User: A leucine juts from a serine-rich loop on my target, a DUF5329 domain-containing protein from Pseudoalteromonas, and an 84-residue minibinder lies against it.

Target: MKFYLVMFILLNATYSLKSIASTAAEIQHLLTFIEMSHCQYERNGSLHSAYDAKQHISKKYHYYQDDIESAEDFIRLTASKSSLSGKPYLIHCRNSKPTKSSEWLLLELKAFRKQKK

Starting binder: SEQQKKYLNALYQFYLEAAKKTKEKAGKFTPQEKAKARAMVWEGFQFYKENPEDPKEAEELKKAIEAIKEKLKALGLLDDDFDI

Structure prediction before any mutation:
Amino acid sequence: MKFYLVMFILLNATYSLKSIASTAAEIQHLLTFIEMSHCQYERNGSLHSAYDAKQHISKKYHYYQDDIESAEDFIRLTASKSSLSGKPYLIHCRNSKPTKSSEWLLLELKAFRKQKK
Amino acid sequence: SEQQKKYLNALYQFYLEAAKKTKEKAGKFTPQEKAKARAMVWEGFQFYKENPEDPKEAEELKKAIEAIKEKLKALGLLDDDFDI
Repeated sequence: MKFYLVMFILLNATYSLKSIASTAAEIQHLLTFIEMSHCQYERNGSLHSAYDAKQHISKKYHYYQDDIESAEDFIRLTASKSSLSGKPYLIHCRNSKPTKSSEWLLLELKAFRKQKK
Repeated sequence: SEQQKKYLNALYQFYLEAAKKTKEKAGKFTPQEKAKARAMVWEGFQFYKENPEDPKEAEELKKAIEAIKEKLKALGLLDDDFDI
């Protein structure tokens, strides 16, 4: 019996579960952050509410879910640009110039990770 | 509109590239390519719904997107039961 193989499998499974849980928590935080932002999303030249943006990004998350291994993957694949046109999503917040959605979410992800330390 | 035609052309070019790959290679599409196909078709319908035009032009656009969706299913890039 090769108990080293069993122990190796168990260690890798435990590591994978911890990584998956951390990534899921980060993605959930970003979705909540989008929804609660009171900012508008610009997609393909049209402005959308924070709620509509969260719903749109959640639908893309469903389509890309098997390709997302990190919160950075989530931002890149679902919340950065249109899959159809390639045009970047822009965020319109009060008293701020529009910024790219990718940059806005990466900053929030960094802040979230800092709070967890 | 010109913007709607541009986006429809982007989807059609995606189909042409996929069809070329199928014809030239015996390979199968990757999970990443399949995910992109689903997202592109879905976004095409969202763009149409979010930017209404003359009802006749809107119906023609919807039909064109549906035709490309069916072509992608025939290539195996979308599952036969894929629906919006």

How do they meet?

Model: The binder's first helix reaches that leucine, target L84, while its second runs past the same loop and along a target helix bearing H56, K60, Y63 and Y64. All structures and outcomes here are computed, not measured. Each variant is compared with the reference, the best design so far, and mutations always refer to the binder.

User: Binder A10 only grazes target L84. What does A10N do?

Model: Predicted affinity increases, and this becomes the reference. N10 hydrogen-bonds to the backbone of L84, probably anchoring the first helix in a way alanine's methyl cannot.

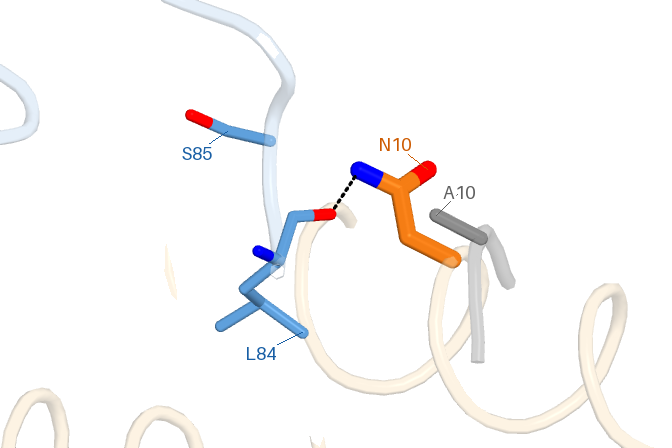
A10N near target L84 and S85, with the old side chain gray, the new one orange and target residues blue. Only one of the repeated predictions is pictured each time, with dashes for its possible hydrogen bonds; the text follows the consensus of the predictions, so the two can differ.

User: R38 rests on target Y63 and hydrogen-bonds to its backbone. What about R38A?

Model: Computed binding goes down, so the reference stays. A38 holds no lasting contact and the binder sits differently, suggesting that arginine's reach helps position the second helix.

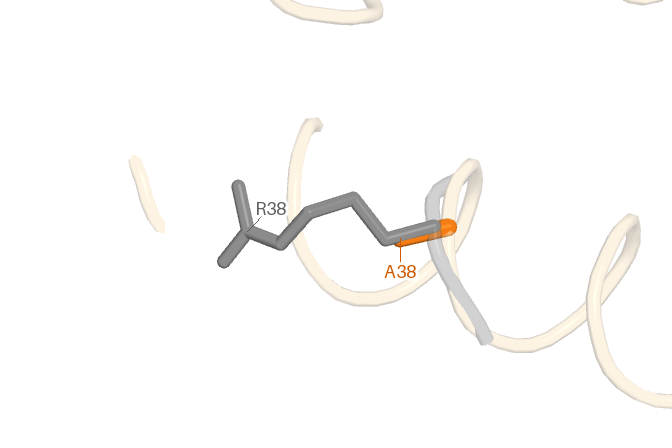
R38A, with the old binder overlaid on the variant's pose.

User: E43 forms a salt bridge with target K60, hydrogen-bonds to S82 and S83, and touches H56. And E43Y?

Model: That is a large predicted loss, with no reliable docking arrangement. A bulky, neutral ring presumably cannot replace a carboxylate that ties the target's helix and loop together.

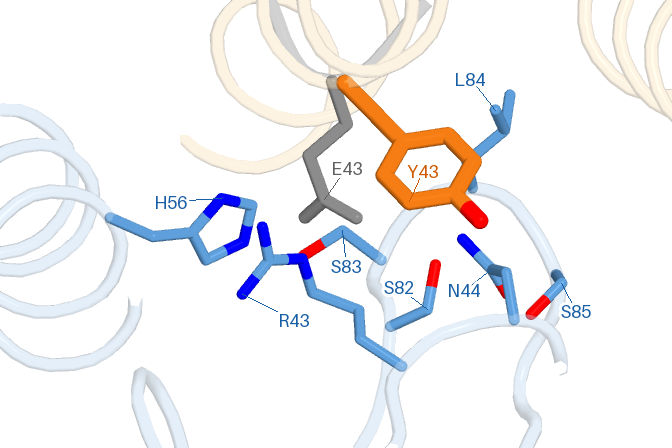
E43Y overlaid on the reference pose, near target H56, S82, S83 and L84.

User: Q32 touches target D67, A39 touches Y64, and W42 lies across H56, K59 and Y63. What of Q32K, A39T and W42E together?

Model: The predicted effect is strongly negative, and the placement becomes uncertain. Losing the aromatic surface at 42 is a plausible cause, but the three mutations cannot be separated.

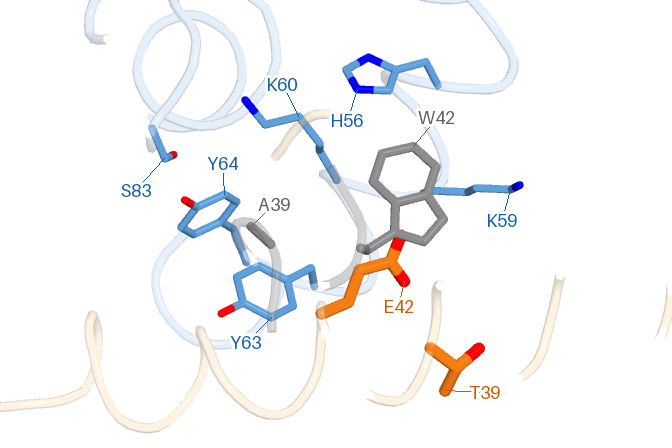
W42E and A39T near target H56, K59, K60, Y63 and Y64.

User: How does N10S fare, given N10's bond to the backbone of target L84?

Model: It is predicted to diminish binding, so asparagine stays. S10 has no persistent partner and the pose shifts; serine is probably too short to make that bond.

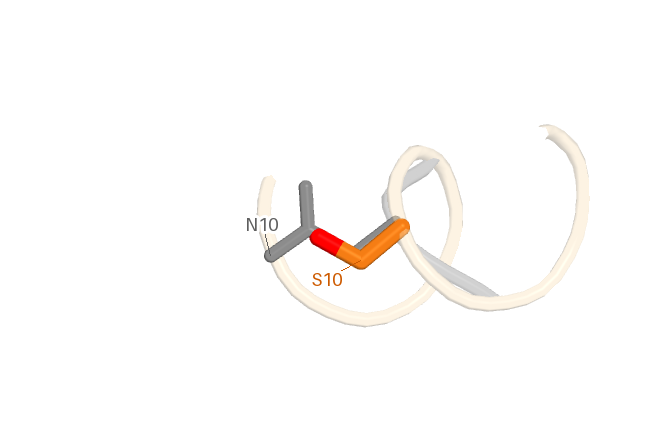
N10S, with the old binder overlaid on the variant's pose.

User: W42 covers target H56, K59 and Y63, while Q46 has no regular partner. What happens with W42F and Q46E?

Model: Computed binding goes up, and both enter the reference. F42 covers the same residues plus K60. E46 forms a salt bridge with target R43, and both touches and hydrogen-bonds to H56. The smaller ring seems sufficient and the acid suits its basic surroundings, though their shares are unknown.

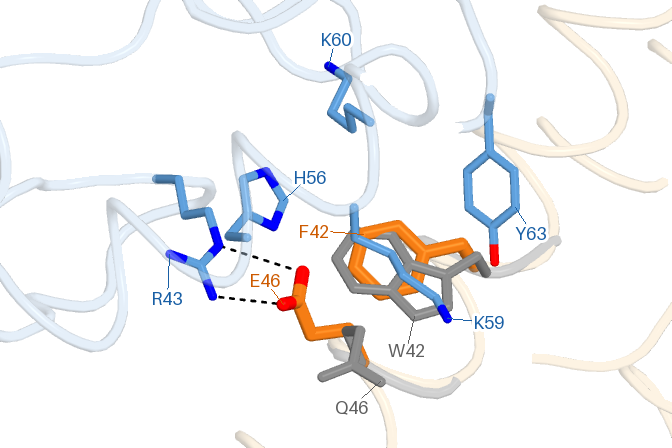
W42F and Q46E near target R43, H56, K59, K60 and Y63.

User: A39 sits against target Y64. Does A39S matter?

Model: Predicted affinity is essentially unchanged, and alanine stays. S39 keeps that contact and adds a hydrogen bond to target S83, which may only repay the cost of taking a hydroxyl out of water.

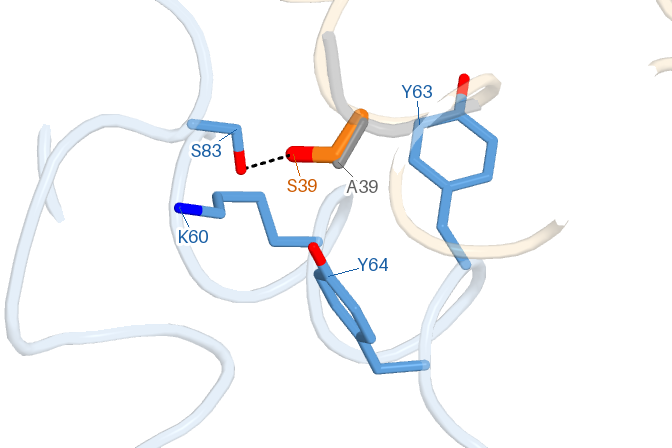
A39S near target Y64 and S83.

User: Q3 brushes target K87, Q32 hydrogen-bonds to D67, and G44 skims L84. What about Q3E, Q32E and G44A?

Model: They bring a predicted gain and are all carried forward. E3 has no stable contact, E32 forms a salt bridge with target R76, and A44 nestles against L84. Either new contact could help, as could alanine's greater preference for a helix.

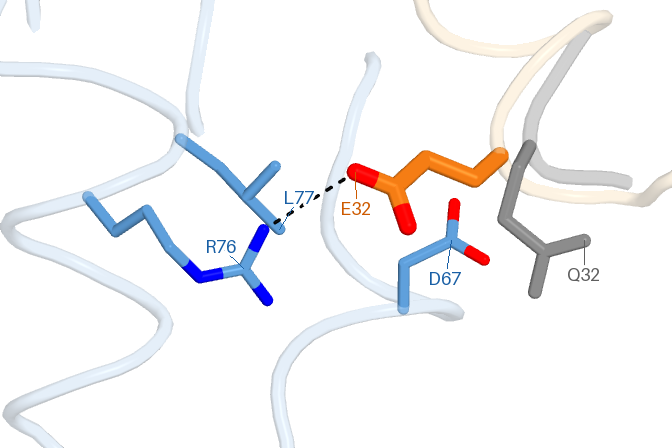
Q32E near target D67, R76 and L77.

User: K36 lightly touches target Y64 and S83, and E46 engages R43 and H56. What do K36F and E46H give?

Model: Predicted affinity decreases sharply. F36 leans on S83 and H46 still bonds to H56, but the salt bridges to target R43 from position 46 and to R76 from binder E32 disappear. The missing charge at 46 is a likely contributor.

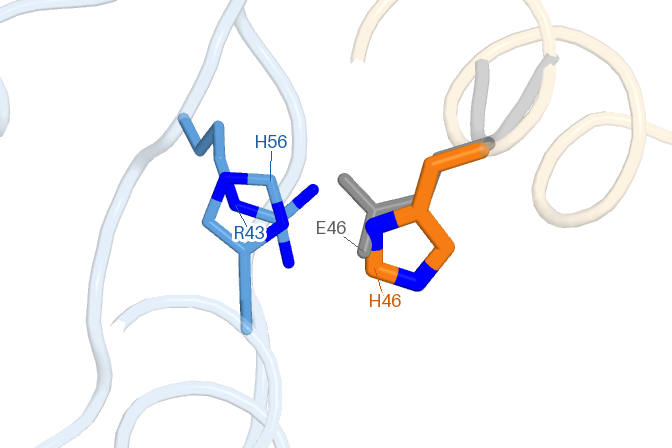
E46H near target R43 and H56.

User: K28, K34, P52 and D79 have no consistent target contact. And K28E, K34L, P52Q and D79E?

Model: The predicted effect is positive, making this the reference. The new residues make no regular contact either. Binder E50 gains a hydrogen bond to target H48, while binder E32 loses its bridge to R76, R38 its bond to Y63, and F47 its contact with N44. These contacts do not explain the gain.

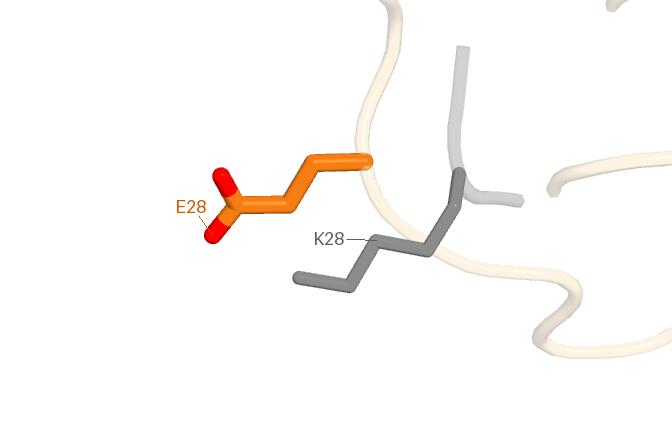
K28E, with no target residue close enough to draw.

User: What about E46L alone, where glutamate pairs with target R43 and H56?

Model: Computed binding goes down steeply. L46 scarcely reaches either, binder F42 and E43 lose packing against target K60, and binder E50 loses its bond to H48. This single mutation suggests that glutamate's polar contacts also steady its neighbours.

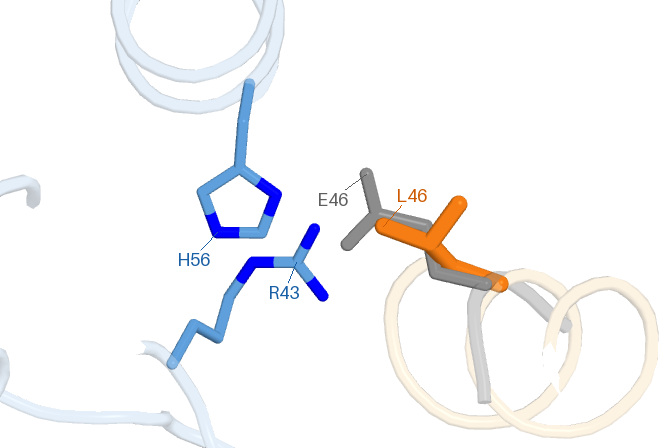
E46L near target R43 and H56.

User: P31 grazes target D66 and D67, K36 grazes Y64 and S83, and E46 holds R43 and H56. What of P31T, K36R and E46K?

Model: A large predicted loss follows, without a dependable pose. Lysine at 46 would face the like charge of target R43, although the other mutations may contribute.

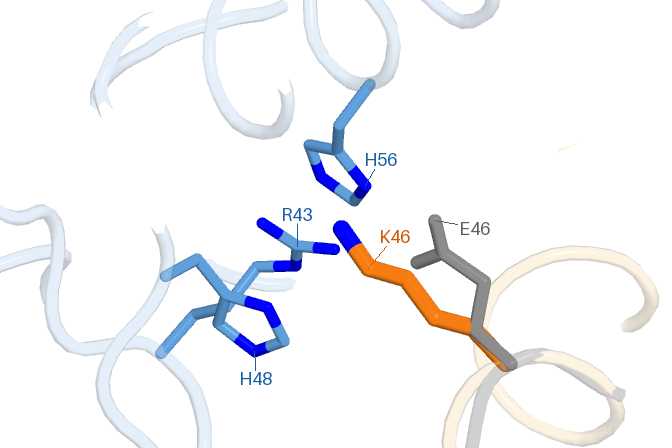
E46K overlaid on the reference pose, near target R43, H48 and H56.

User: E32 makes a backbone hydrogen bond with target D67, whose negative charge is close by; D83 has no partner. How do E32K and D83I compare?

Model: Computed binding holds about level, so neither is kept. K32 retains the bond and touches D67 but lies near positive target R76, perhaps swapping one repulsion for another. I83 stays free of the target, and binder E46 loses packing on H56.

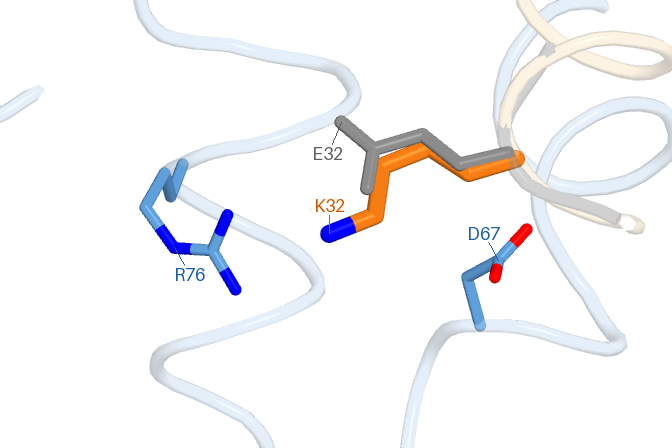
E32K near target D67 and R76.

User: And E32L, at that same spot beside target D67?

Model: It is predicted to boost binding and joins the reference. L32 keeps the backbone bond and fits against target Y64 and D67. A neutral side chain probably adds packing while avoiding repulsion from either D67 or R76.

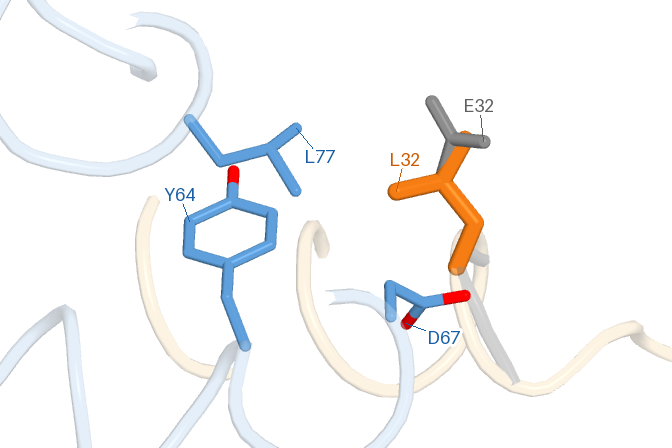
E32L near target Y64, D67 and L77.

User: A35 contacts target Y64, M40 contacts S83 and L84, and E46 binds R43 and H56. What about A35Y, M40Q and E46Q?

Model: Predicted affinity decreases greatly, and no convincing pose emerges. Crowding at 35, weaker hydrophobic contact at 40 and lost charge at 46 are all possible. Earlier references docked with Q46, so that mutation may not explain everything.

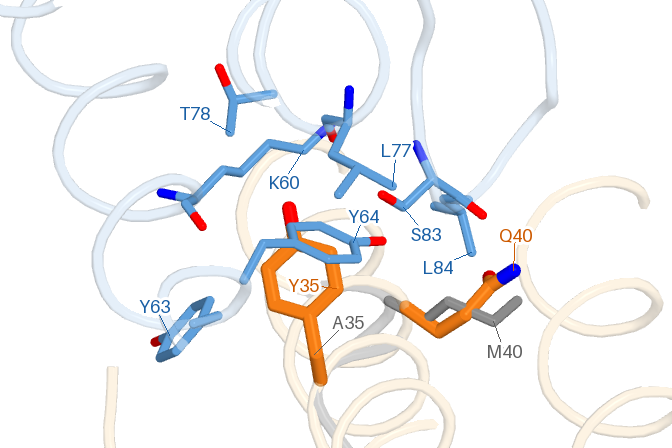
A35Y and M40Q overlaid on the reference pose, near target Y63, Y64, S83 and L84.

User: L32 meets target Y64 and D67, and F42 spans H56, K59, K60 and Y63. What do L32R and F42N do?

Model: The result is a predicted loss, so the reference stands. R32 forms a salt bridge with D67 and reaches L77, but approaches positive R76. N42 hydrogen-bonds to K59 and touches Y63, giving up H56 and K60, while binder E50 loses its bridge to target R43. The new polar contacts apparently fail to compensate.

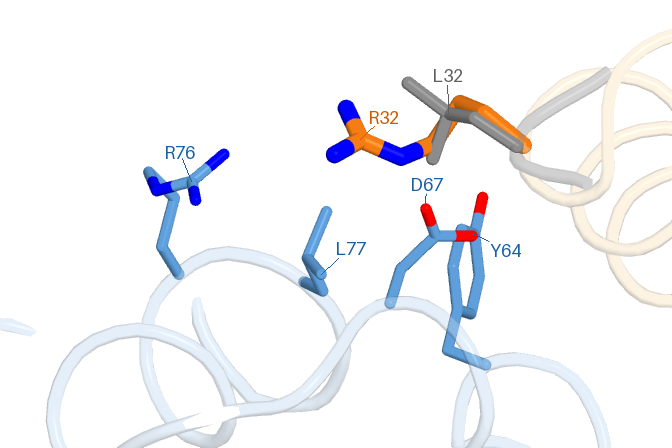
L32R near target Y64, D67, R76 and L77.

User: N10 bonds to target L84, R38 rests on Y63, and E46 pairs with R43 and H56. And N10D, R38Q and E46D?

Model: Together they are predicted to diminish binding severely, leaving the pose unresolved. Aspartate at 10 lacks asparagine's hydrogen-bond donor, glutamine shortens position 38, and aspartate at 46 may not reach its partners. None is tested alone.

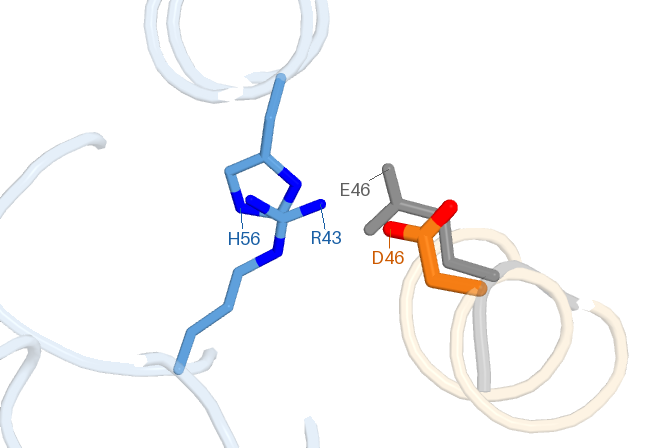
E46D overlaid on the reference pose, near target R43 and H56.

User: Which design is best overall?

Model: The reference established by E32L, with a confidently modelled interface and a large predicted gain over the start.

Final binder: SEEQKKYLNNLYQFYLEAAKKTKEKAGEFTPLELAKARAMVFEAFEFYKENQEDPKEAEELKKAIEAIKEKLKALGLLEDDFDI

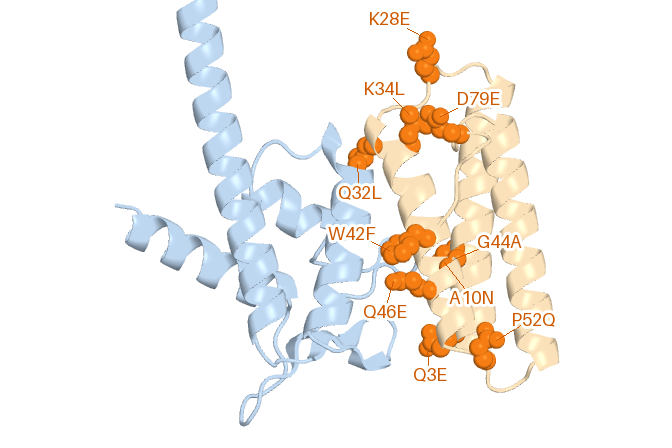
The final complex, with the target pale blue, the binder pale orange and side chains differing from the start as orange spheres.

User: What does this target want from a binder?

Model: The predictions favor two binder glutamates at the core: E43 for target K60, S82 and S83, and E46 for target R43 and H56, with binder E50 alongside. They favor asparagine at 10 to bond with the backbone of target L84, a residue also flanked by binder Y7 and M40.

Along the target's helix, the preferred designs have an aromatic ring at 42, arginine at 38 against Y63, small residues at 35 and 39 against Y64, and leucine at 32, where either charge has a like-charged neighbour. The predictions argue against tyrosine at 43, losing glutamate at 46, and shortening 10 or 38. They also disfavor polar residues at 42, though that evidence comes only from combined mutations.